The target is the bacterial transcriptional regulator MraZ.

Target sequence: MFLGRFTHAIDDKGRLAIPARFREAFRGQGVLTRGIDRCLTLYPMDSWQPLAEKVSSLSISDPDARAFRRMVFAEATVVEFDRQGRILLPPELRAYAGLEREAIVVGVHSYVEIWSPENWAAQAELLAAEGPSIAQRLATLI

Starting binder, a 70-residue minibinder: SDREALRQFIELYIIMYKRWARDAQERADRAADADDDDDDAAARALAYRYANREYLRGTRTLKRLLRKYQ

Backbone model:
């Protein structure tokens, strides 16, 4: 379970240290993808594998299913943690998320998100404006 | 259920592709309005319009797939 928010630097080679309290769940590697918002999503292999299996179960004879497999798997990359607990962020993923010198690393229960400070601030502003309305709508579902 | 989880994952990708299409359109619009000192602006605008069309095509593919797993 991943909780909390941490600010870490991205070094000149594009490496980002993952907070120490998150590292054991990854067991030295994770799957890095584009997030729905302008952020990155880092999955432990245990969380990624069931999703990958469901997508892989789609009929290979269906062209729409083949296209979906490509959408999911071609955009995901395995990243390995070095001895300092850092992962290398590929340049194209850094560009997508607007990552330069700093990242906000956020625990989101079953996965981790990696945000630029600018994009995180914009998202936090949306939450302040919409949060009571969202909470009210969610309360009717529970 | 596994079927419901798969539908939700496809729905997530529909949302992502729609957002990426909107972003590509906005970037194309900004590139089209760029100052004359930006030599690559026309090429970027064309590239972003192409990306927009490809993301919209992907959205249609995903919607077809979703209907098969309703």
């Amino acid at each position: 379970m991943f909780l909390g928010r941490f600010t870490h630097a991205i070094d000149d080679k594009g490496r980002l240290a993952i907070p120490a309290r998150f590292r054991e769940a990854f067991r030295g590697q994770g799957v890095l993808t584009r997030g729905i918002d302008r952020c990155l999503t880092l999955y432990p292999m245990d969380s990624w594998q069931p999703l990958a299996e469901k997508v892989s179960s789609l009929s290979i004879s269906d062209p729409d299913a083949r296209a979906f497999r490509r959408m999911v798997f071609a955009e995901a990359t395995v990243v390995e943690f070095d001895r300092q607990g850092r992962i290398l962020l590929p340049p194209e993923l850094r560009a997508y998320a607007g990552l330069e010198r700093e990242a906000i690393v956020v625990g989101v229960h079953s996965y981790v998100e990696i945000w630029s400070p600018e994009n995180w601030a914009a998202q936090a502003e949306l939450l302040a404006a919409e949060g009571p309305s969202i909470a009210q709508r969610l309360a009717t579902l529970i | 259920s596994d079927r419901e989880a798969l539908r939700q994952f496809i729905e997530l990708y529909i949302i992502m592709y729609k957002r990426w299409a909107r972003d590509a359109q906005e970037r194309a619009d900004r590139a089209a309005d760029a100052d004359d000192d930006d030599d690559d602006a026309a090429a970027r605008a064309l590239a972003y319009r192409y990306a927009n069309r490809e993301y919209l095509r992907g959205t249609r593919t995903l919607k077809r797939l979703l209907r098969k797993y309703q």

All structures and binding outcomes here are computer predictions, not measurements.

## Trial 1: positions 9, 61 and 64

Following F to Q at position 9, T to V at 61 and R to L at 64, the binder is predicted to bind far more weakly. No reliable pose emerges, so the template (the best design so far) remains the starting binder. There, F9 lies against target L51, V55, F68 and V72, while T61 and R64 touch target D64. Polar glutamine probably suits that greasy patch poorly, and leucine cannot keep R64's salt bridge.

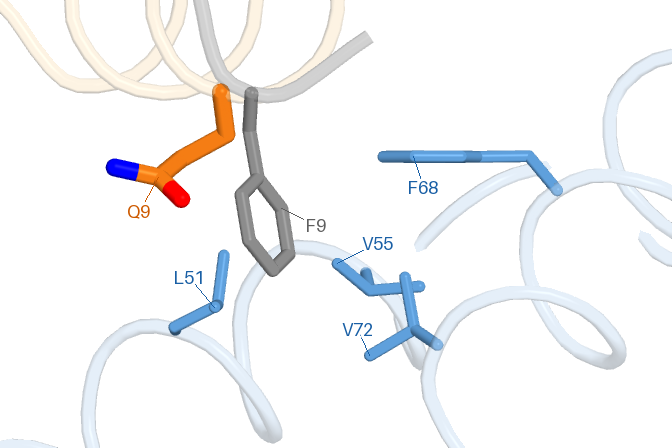
F to Q at position 9 beside target L51, V55, F68 and V72, with the old side chain gray, the new orange and the target blue. In every panel, a dashed line is a polar contact in that particular model; the text goes by what most predictions agree on, which may be fewer bonds.

## Trial 2: positions 10 and 17

For binding, I to L at position 10 with Y to M at 17 is predicted to be highly detrimental. In the template, I10 rests on target F68 and Y17 on target M71. Both replacements are hydrophobic, yet the model cannot place the variant confidently. Shape may matter, but the contacts offer no clear explanation.

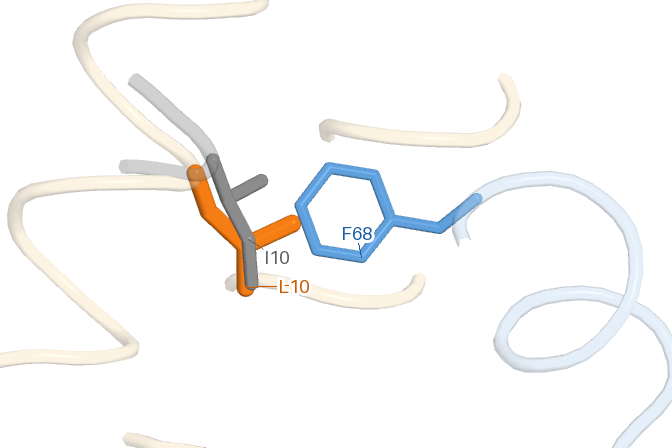
I to L at position 10, with target F68.

## Trial 3: positions 58, 62 and 65

G to K at position 58, L to D at 62 and L to M at 65 are expected to weaken the complex greatly. No dependable pose remains. Binder G58 only grazes target M71, but L62 covers target F68 and M71, and L65 meets target D64, A65 and F68. Burying aspartate against nonpolar side chains is costly, making position 62 the likeliest suspect.

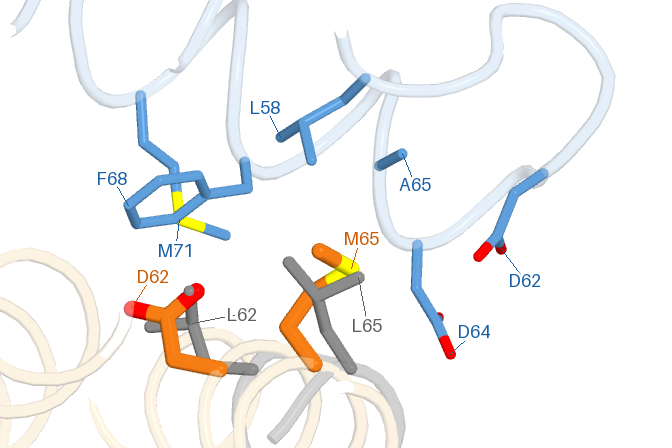
L to M at position 65 and L to D at 62, with target L58, D62, D64, A65, F68 and M71.

## Trial 4: positions 13, 64 and 68

The mutations are Y to W at position 13, R to N at 64 and K to H at 68, and the predicted consequence is a large loss. The docking becomes uncertain. Template Y13 sits on target F68, M71 and V72, while R64 pairs with target D64, and K68 with target D62 and D64. Shorter, largely uncharged replacements would give up those salt bridges, and tryptophan may crowd the hydrophobic patch.

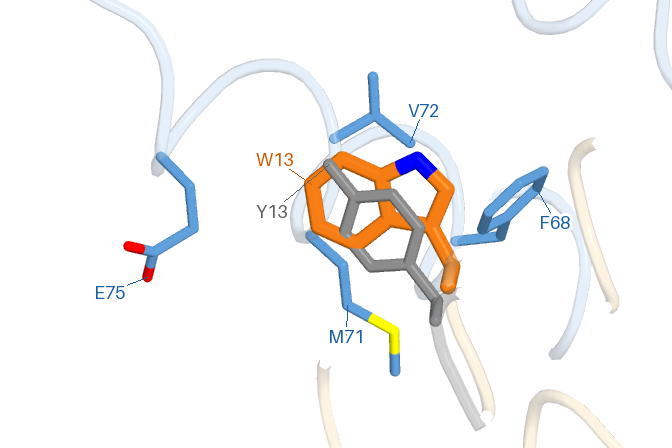
Y to W at position 13, with target F68, M71, V72 and E75.

## Trial 5: positions 16 and 20

Compared with the template, M to Q at position 16 with W to R at 20 produces tighter predicted binding. Binder Q16 keeps methionine's contact with target I36 and adds hydrogen bonds to the backbone of target R34 and G35. R20 gives up tryptophan's packing on target R34 and hydrogen bond to Y96, but forms a salt bridge with target E75, despite R34's like charge nearby. Binder R19 also gains a hydrogen bond to the target's I36 backbone.

Polar partners seem to suit this loop and its surroundings, though neither mutation is tested alone. Both are carried into the new template.

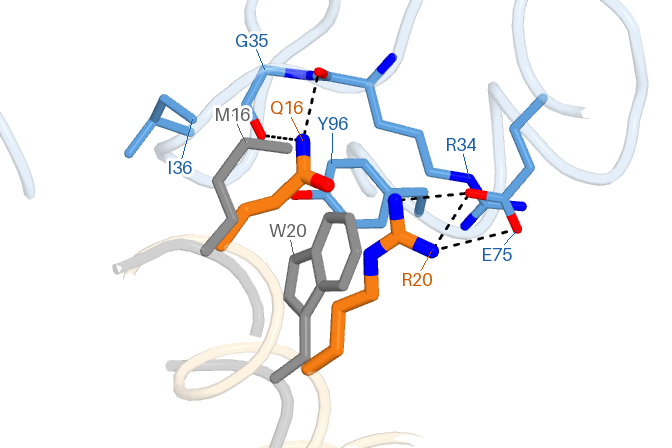
W to R at position 20 and M to Q at 16, with target R34, G35, I36, E75 and Y96.

## Trial 6: positions 16 and 61

After Q to A at position 16 and T to W at 61, modelled binding is much weaker. No convincing pose is found. Alanine cannot reproduce Q16's hydrogen bonds to the target backbone, and tryptophan may be too large for the spot where T61 touches target D64.

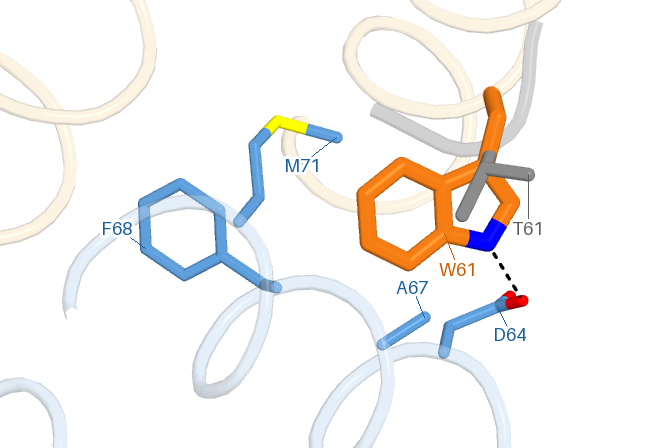
T to W at position 61, with target D64, A67, F68 and M71.

## Trial 7: positions 2, 13 and 16

D to W at position 2, Y to L at 13 and Q to F at 16 are predicted to be very harmful to binding. The variant has no trustworthy placement. It loses binder D2 beside target K54, the aromatic ring on target F68, M71 and V72, and the amide that bonds to the target loop. Those last losses seem the most serious.

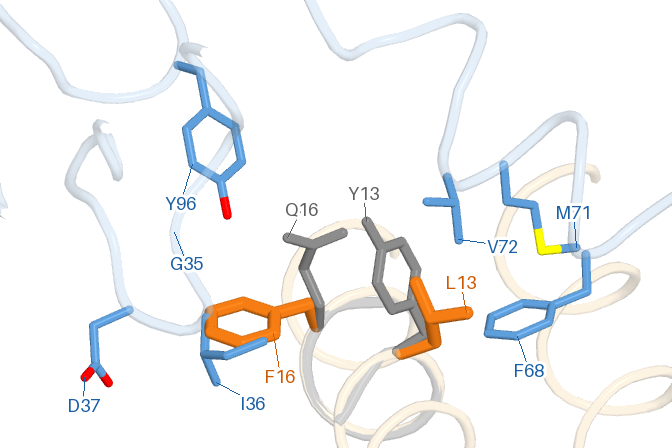
Q to F at position 16 and Y to L at 13, laid onto the template's pose, with target G35, I36, D37, F68, M71, V72 and Y96.

## Trial 8: positions 9, 35 and 61

F to I at position 9, D to G at 35 and T to I at 61 are expected to leave the complex about as strong as before. Binder I9 touches target L51 and K54 in place of V55, F68 and V72, and Q16 loses its backbone hydrogen bonds. Meanwhile, I61 reaches beyond target D64 to A67 and M71, and binder Y55 bonds to target R34. Position 35, in the binder's loop, makes no lasting contact. Gains and losses may cancel, and the template stays.

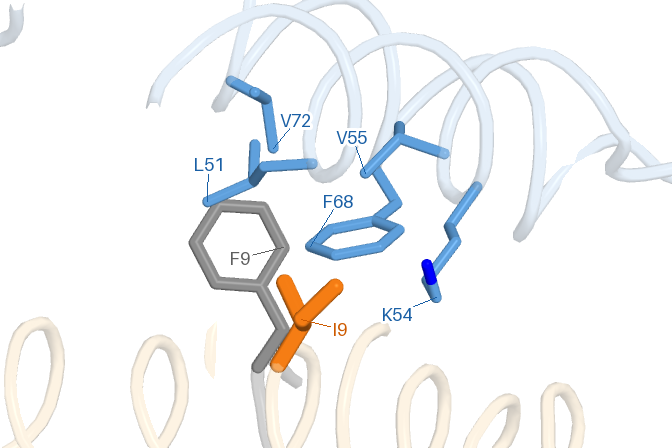
F to I at position 9, with target L51, K54, V55, F68 and V72.

## Trial 9: positions 12, 13 and 65

For L to A at position 12, Y to W at 13 and L to I at 65, the computed result is a large loss in binding. Binder A12 still touches target I36, and W13 keeps tyrosine's partners. However, I65 loses target A65, and Q16 its bond to target R34. These modest changes hardly explain the drop, though alanine presumably covers I36 less well.

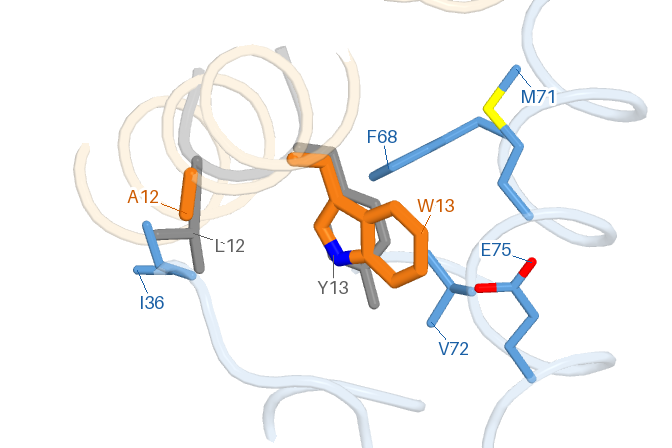
Y to W at position 13 and L to A at 12, with target I36, F68, M71, V72 and E75.

## Trial 10: positions 9, 13 and 19

Relative to the template, F to L at position 9, Y to F at 13 and R to L at 19 give looser predicted binding. Binder F13 retains tyrosine's contacts, but L9 keeps only target F68. L19 merely brushes target I36, losing arginine's hydrogen bond to that backbone and its salt bridge to target D37. Q16's backbone bonds also disappear. Thinner packing and a poorer hold on the loop could both contribute.

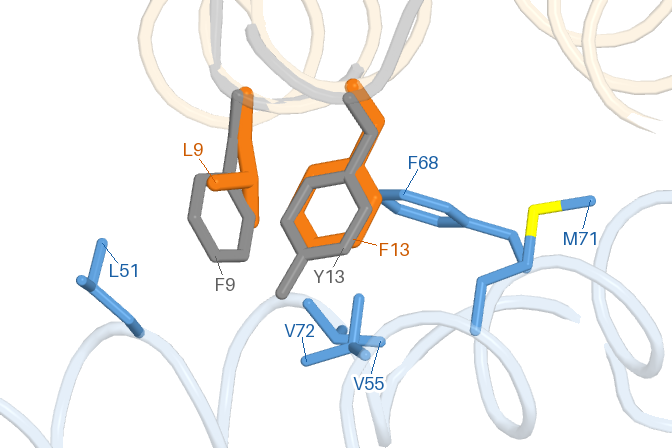
Y to F at position 13 and F to L at 9, with target L51, V55, F68, M71 and V72.

## Trial 11: positions 19 and 64

With R to E at position 19 and R to D at 64, the binder is predicted to bind far more weakly. Binder E19 rests on target I36, but the salt bridge to target D37 is gone, as are Q16's backbone bonds. The binder's new aspartate faces the like charge of target D64. Both charge reversals plausibly conflict with acidic parts of the target.

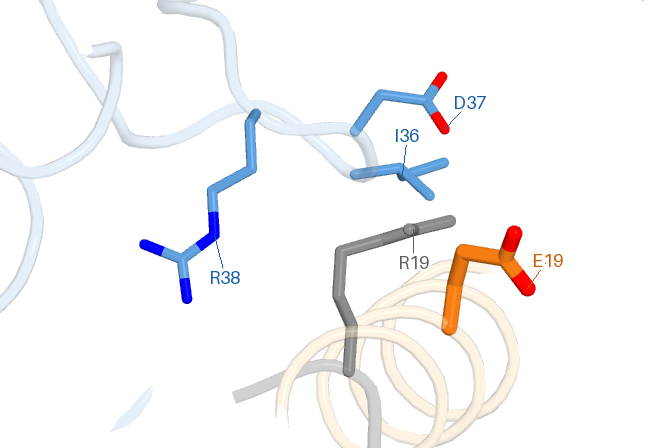
R to E at position 19, with target I36, D37 and R38.

## Trial 12: positions 20 and 61

For predicted binding, R to Q at position 20 with T to V at 61 is detrimental. Binder Q20 bonds to target R38 and lies against Y96, but the salt bridge to target E75 is lost, along with Q16's bond to target R34. V61 touches target D64 just as threonine does, so position 20 is the likelier cause.

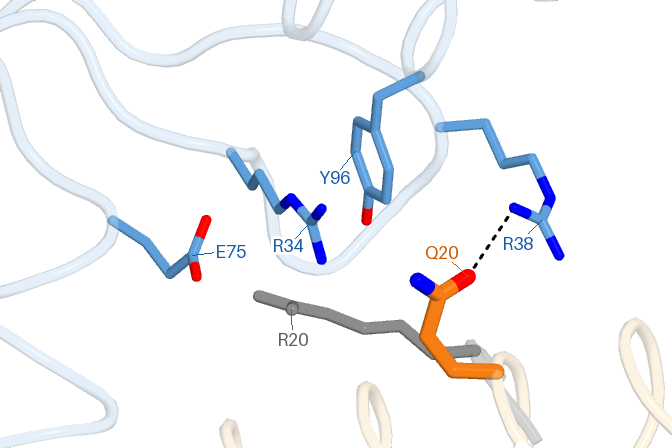
R to Q at position 20, with target R34, R38, E75 and Y96.

## Trial 13: positions 58 and 65

G to W at position 58 and L to F at 65 are expected to weaken the complex severely. The model settles on no reliable pose. Binder G58 lies at the edge of target M71, and L65 already fits against target D64, A65 and F68, so added rings may prevent the helix from seating.

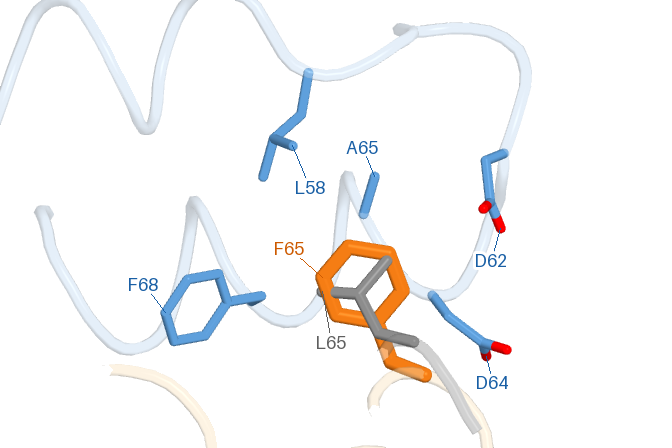
L to F at position 65, with target L58, D62, D64, A65 and F68.

## Trial 14: positions 9, 16 and 23

Here F to V at position 9, Q to E at 16 and D to Q at 23 come together, and the predicted consequence is a large loss. No credible pose survives. Valine offers less surface to target V55, F68 and V72. Glutamate cannot donate hydrogen bonds to the target backbone as Q16 can, and neutralizing binder D23 removes its salt bridge to target R38.

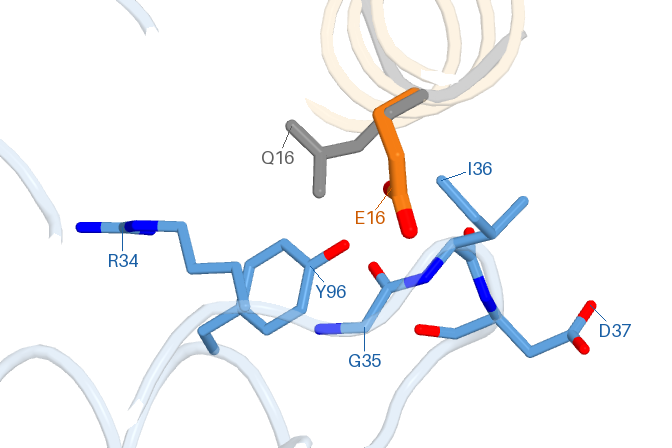
Q to E at position 16, laid onto the template's pose, with target R34, G35, I36, D37 and Y96.

## Trial 15: positions 17 and 64

Against the template, Y to F at position 17 with R to E at 64 produces much looser predicted binding. Binder F17 still lies on target M71, whereas E64 replaces the salt bridge to target D64 with repulsion. This echoes trial 11 and points to the charge reversal, although the missing tyrosine hydroxyl could also matter.

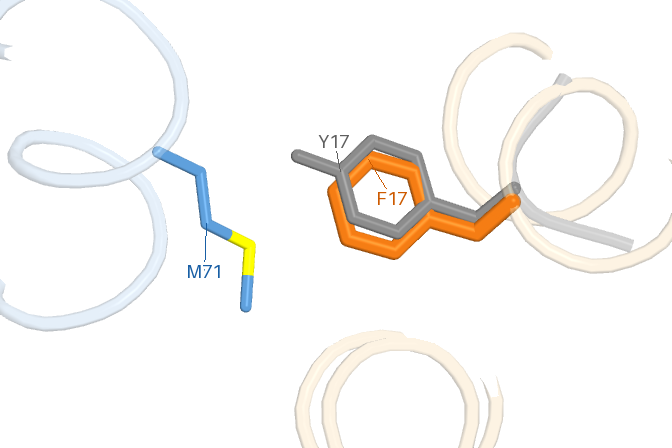
Y to F at position 17, with the old binder laid onto the new pose and target M71 drawn.

## Trial 16: positions 15, 20 and 58

Following I to W at position 15, R to Q at 20 and G to F at 58, computed binding is far weaker. The pose is undetermined. Glutamine again forfeits the salt bridge to target E75, but trial 12 keeps a pose with it. That casts suspicion on the added bulk at binder position 15, near target I36, or at 58, near target M71.

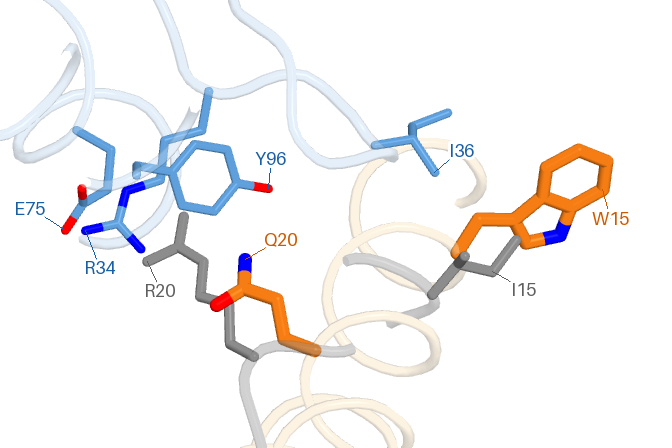
R to Q at position 20 and I to W at 15, with target R34, I36, E75 and Y96.

## Trial 17: positions 2 and 5

D to K at position 2 with A to S at 5 is predicted to be roughly neutral for binding. Both original residues touch target K54. Binder K2 makes no persistent contact, while S5 forms a hydrogen bond to that lysine. This edge of the interface appears tolerant, and the template is unchanged.

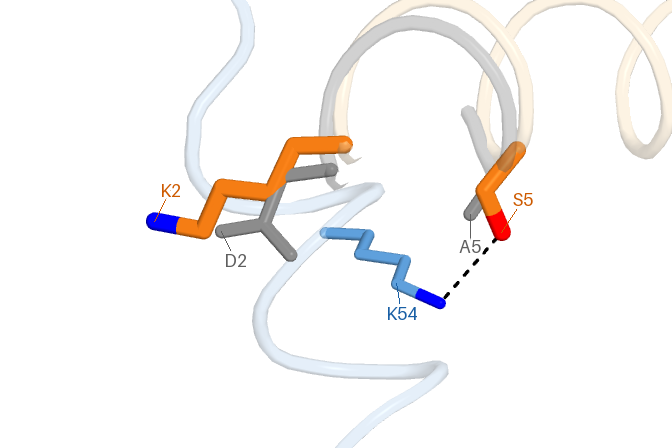
A to S at position 5 and D to K at 2, with target K54.

## Trial 18: positions 43, 59 and 61

A to R at position 43, T to V at 59 and T to I at 61 are expected to strengthen the complex. Binder positions 43 and 59 have no stable target contact before or after. I61 keeps target D64 and adds A67 and M71, as in trial 8, but now with F9 in place. Wider hydrophobic coverage is the likeliest explanation, though the other mutations could act indirectly. All three enter the template.

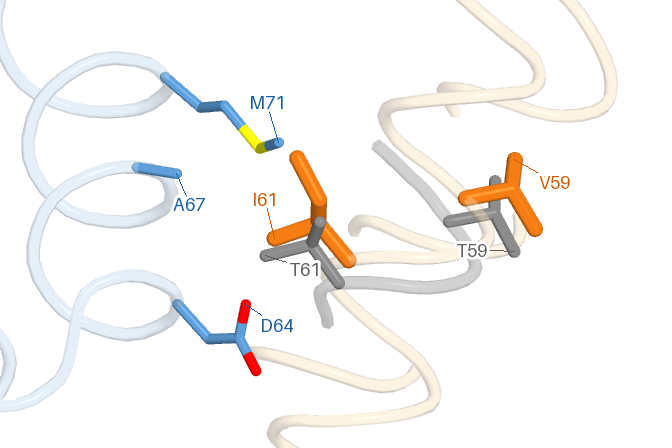
T to I at position 61 and T to V at 59, with target D64, A67 and M71.

## Trial 19: positions 20, 59 and 61

R to W at position 20, V to T at 59 and I to T at 61 restore starting residues, and the predicted consequence is a loss in binding. Binder W20 regains its packing on target R34 and hydrogen bond to Y96, but cannot form the salt bridge to E75. T61 loses target A67, Q16 loses its bond to target G35, and position 59 stays off the interface. This supports keeping R20 and I61 without separating their contributions.

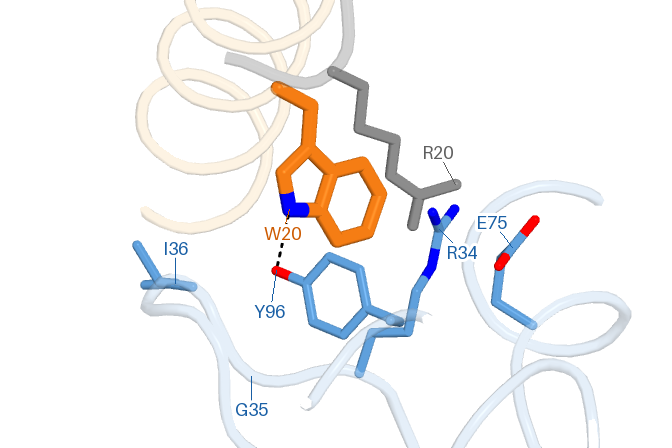
R to W at position 20, with target R34, G35, I36, E75 and Y96.

## What MraZ wants from a binder

The best design comes from trial 18 and carries Q16, R20, R43, V59 and I61. It has a confidently modelled interface and is predicted to bind far better than the start.

Final binder: SDREALRQFIELYIIQYKRRARDAQERADRAADADDDDDDAARRALAYRYANREYLRGVRILKRLLRKYQ

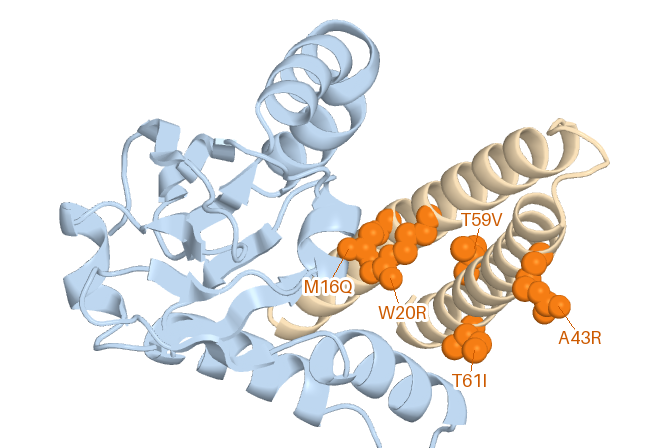
The final complex, with the target pale blue, the binder pale orange and side chains that differ from the start as orange spheres.

The predictions favor close hydrophobic coverage of target F68, M71 and V72, using aromatic F9, Y13 and Y17 alongside aliphatic I10, I61, L62 and L65. Binder L6 and Y69 extend this to target L58, and L12 covers target I36.

Around that core, they favor matched polar groups. Binder Q16 and R19 offer hydrogen bonds to the target's loop backbone at G35 and I36. R20 pairs with target E75, D23 with target R38, and R64 and K68 with the acidic patch of target D62 and D64.

Since mutations always come in groups, single-position lessons remain inferences. The predictions argue against acids at binder positions 19, 62 and 64, large side chains at 58, tryptophan at 13 or 61, and replacing F9, Q16 or L65 with any of the residues tried.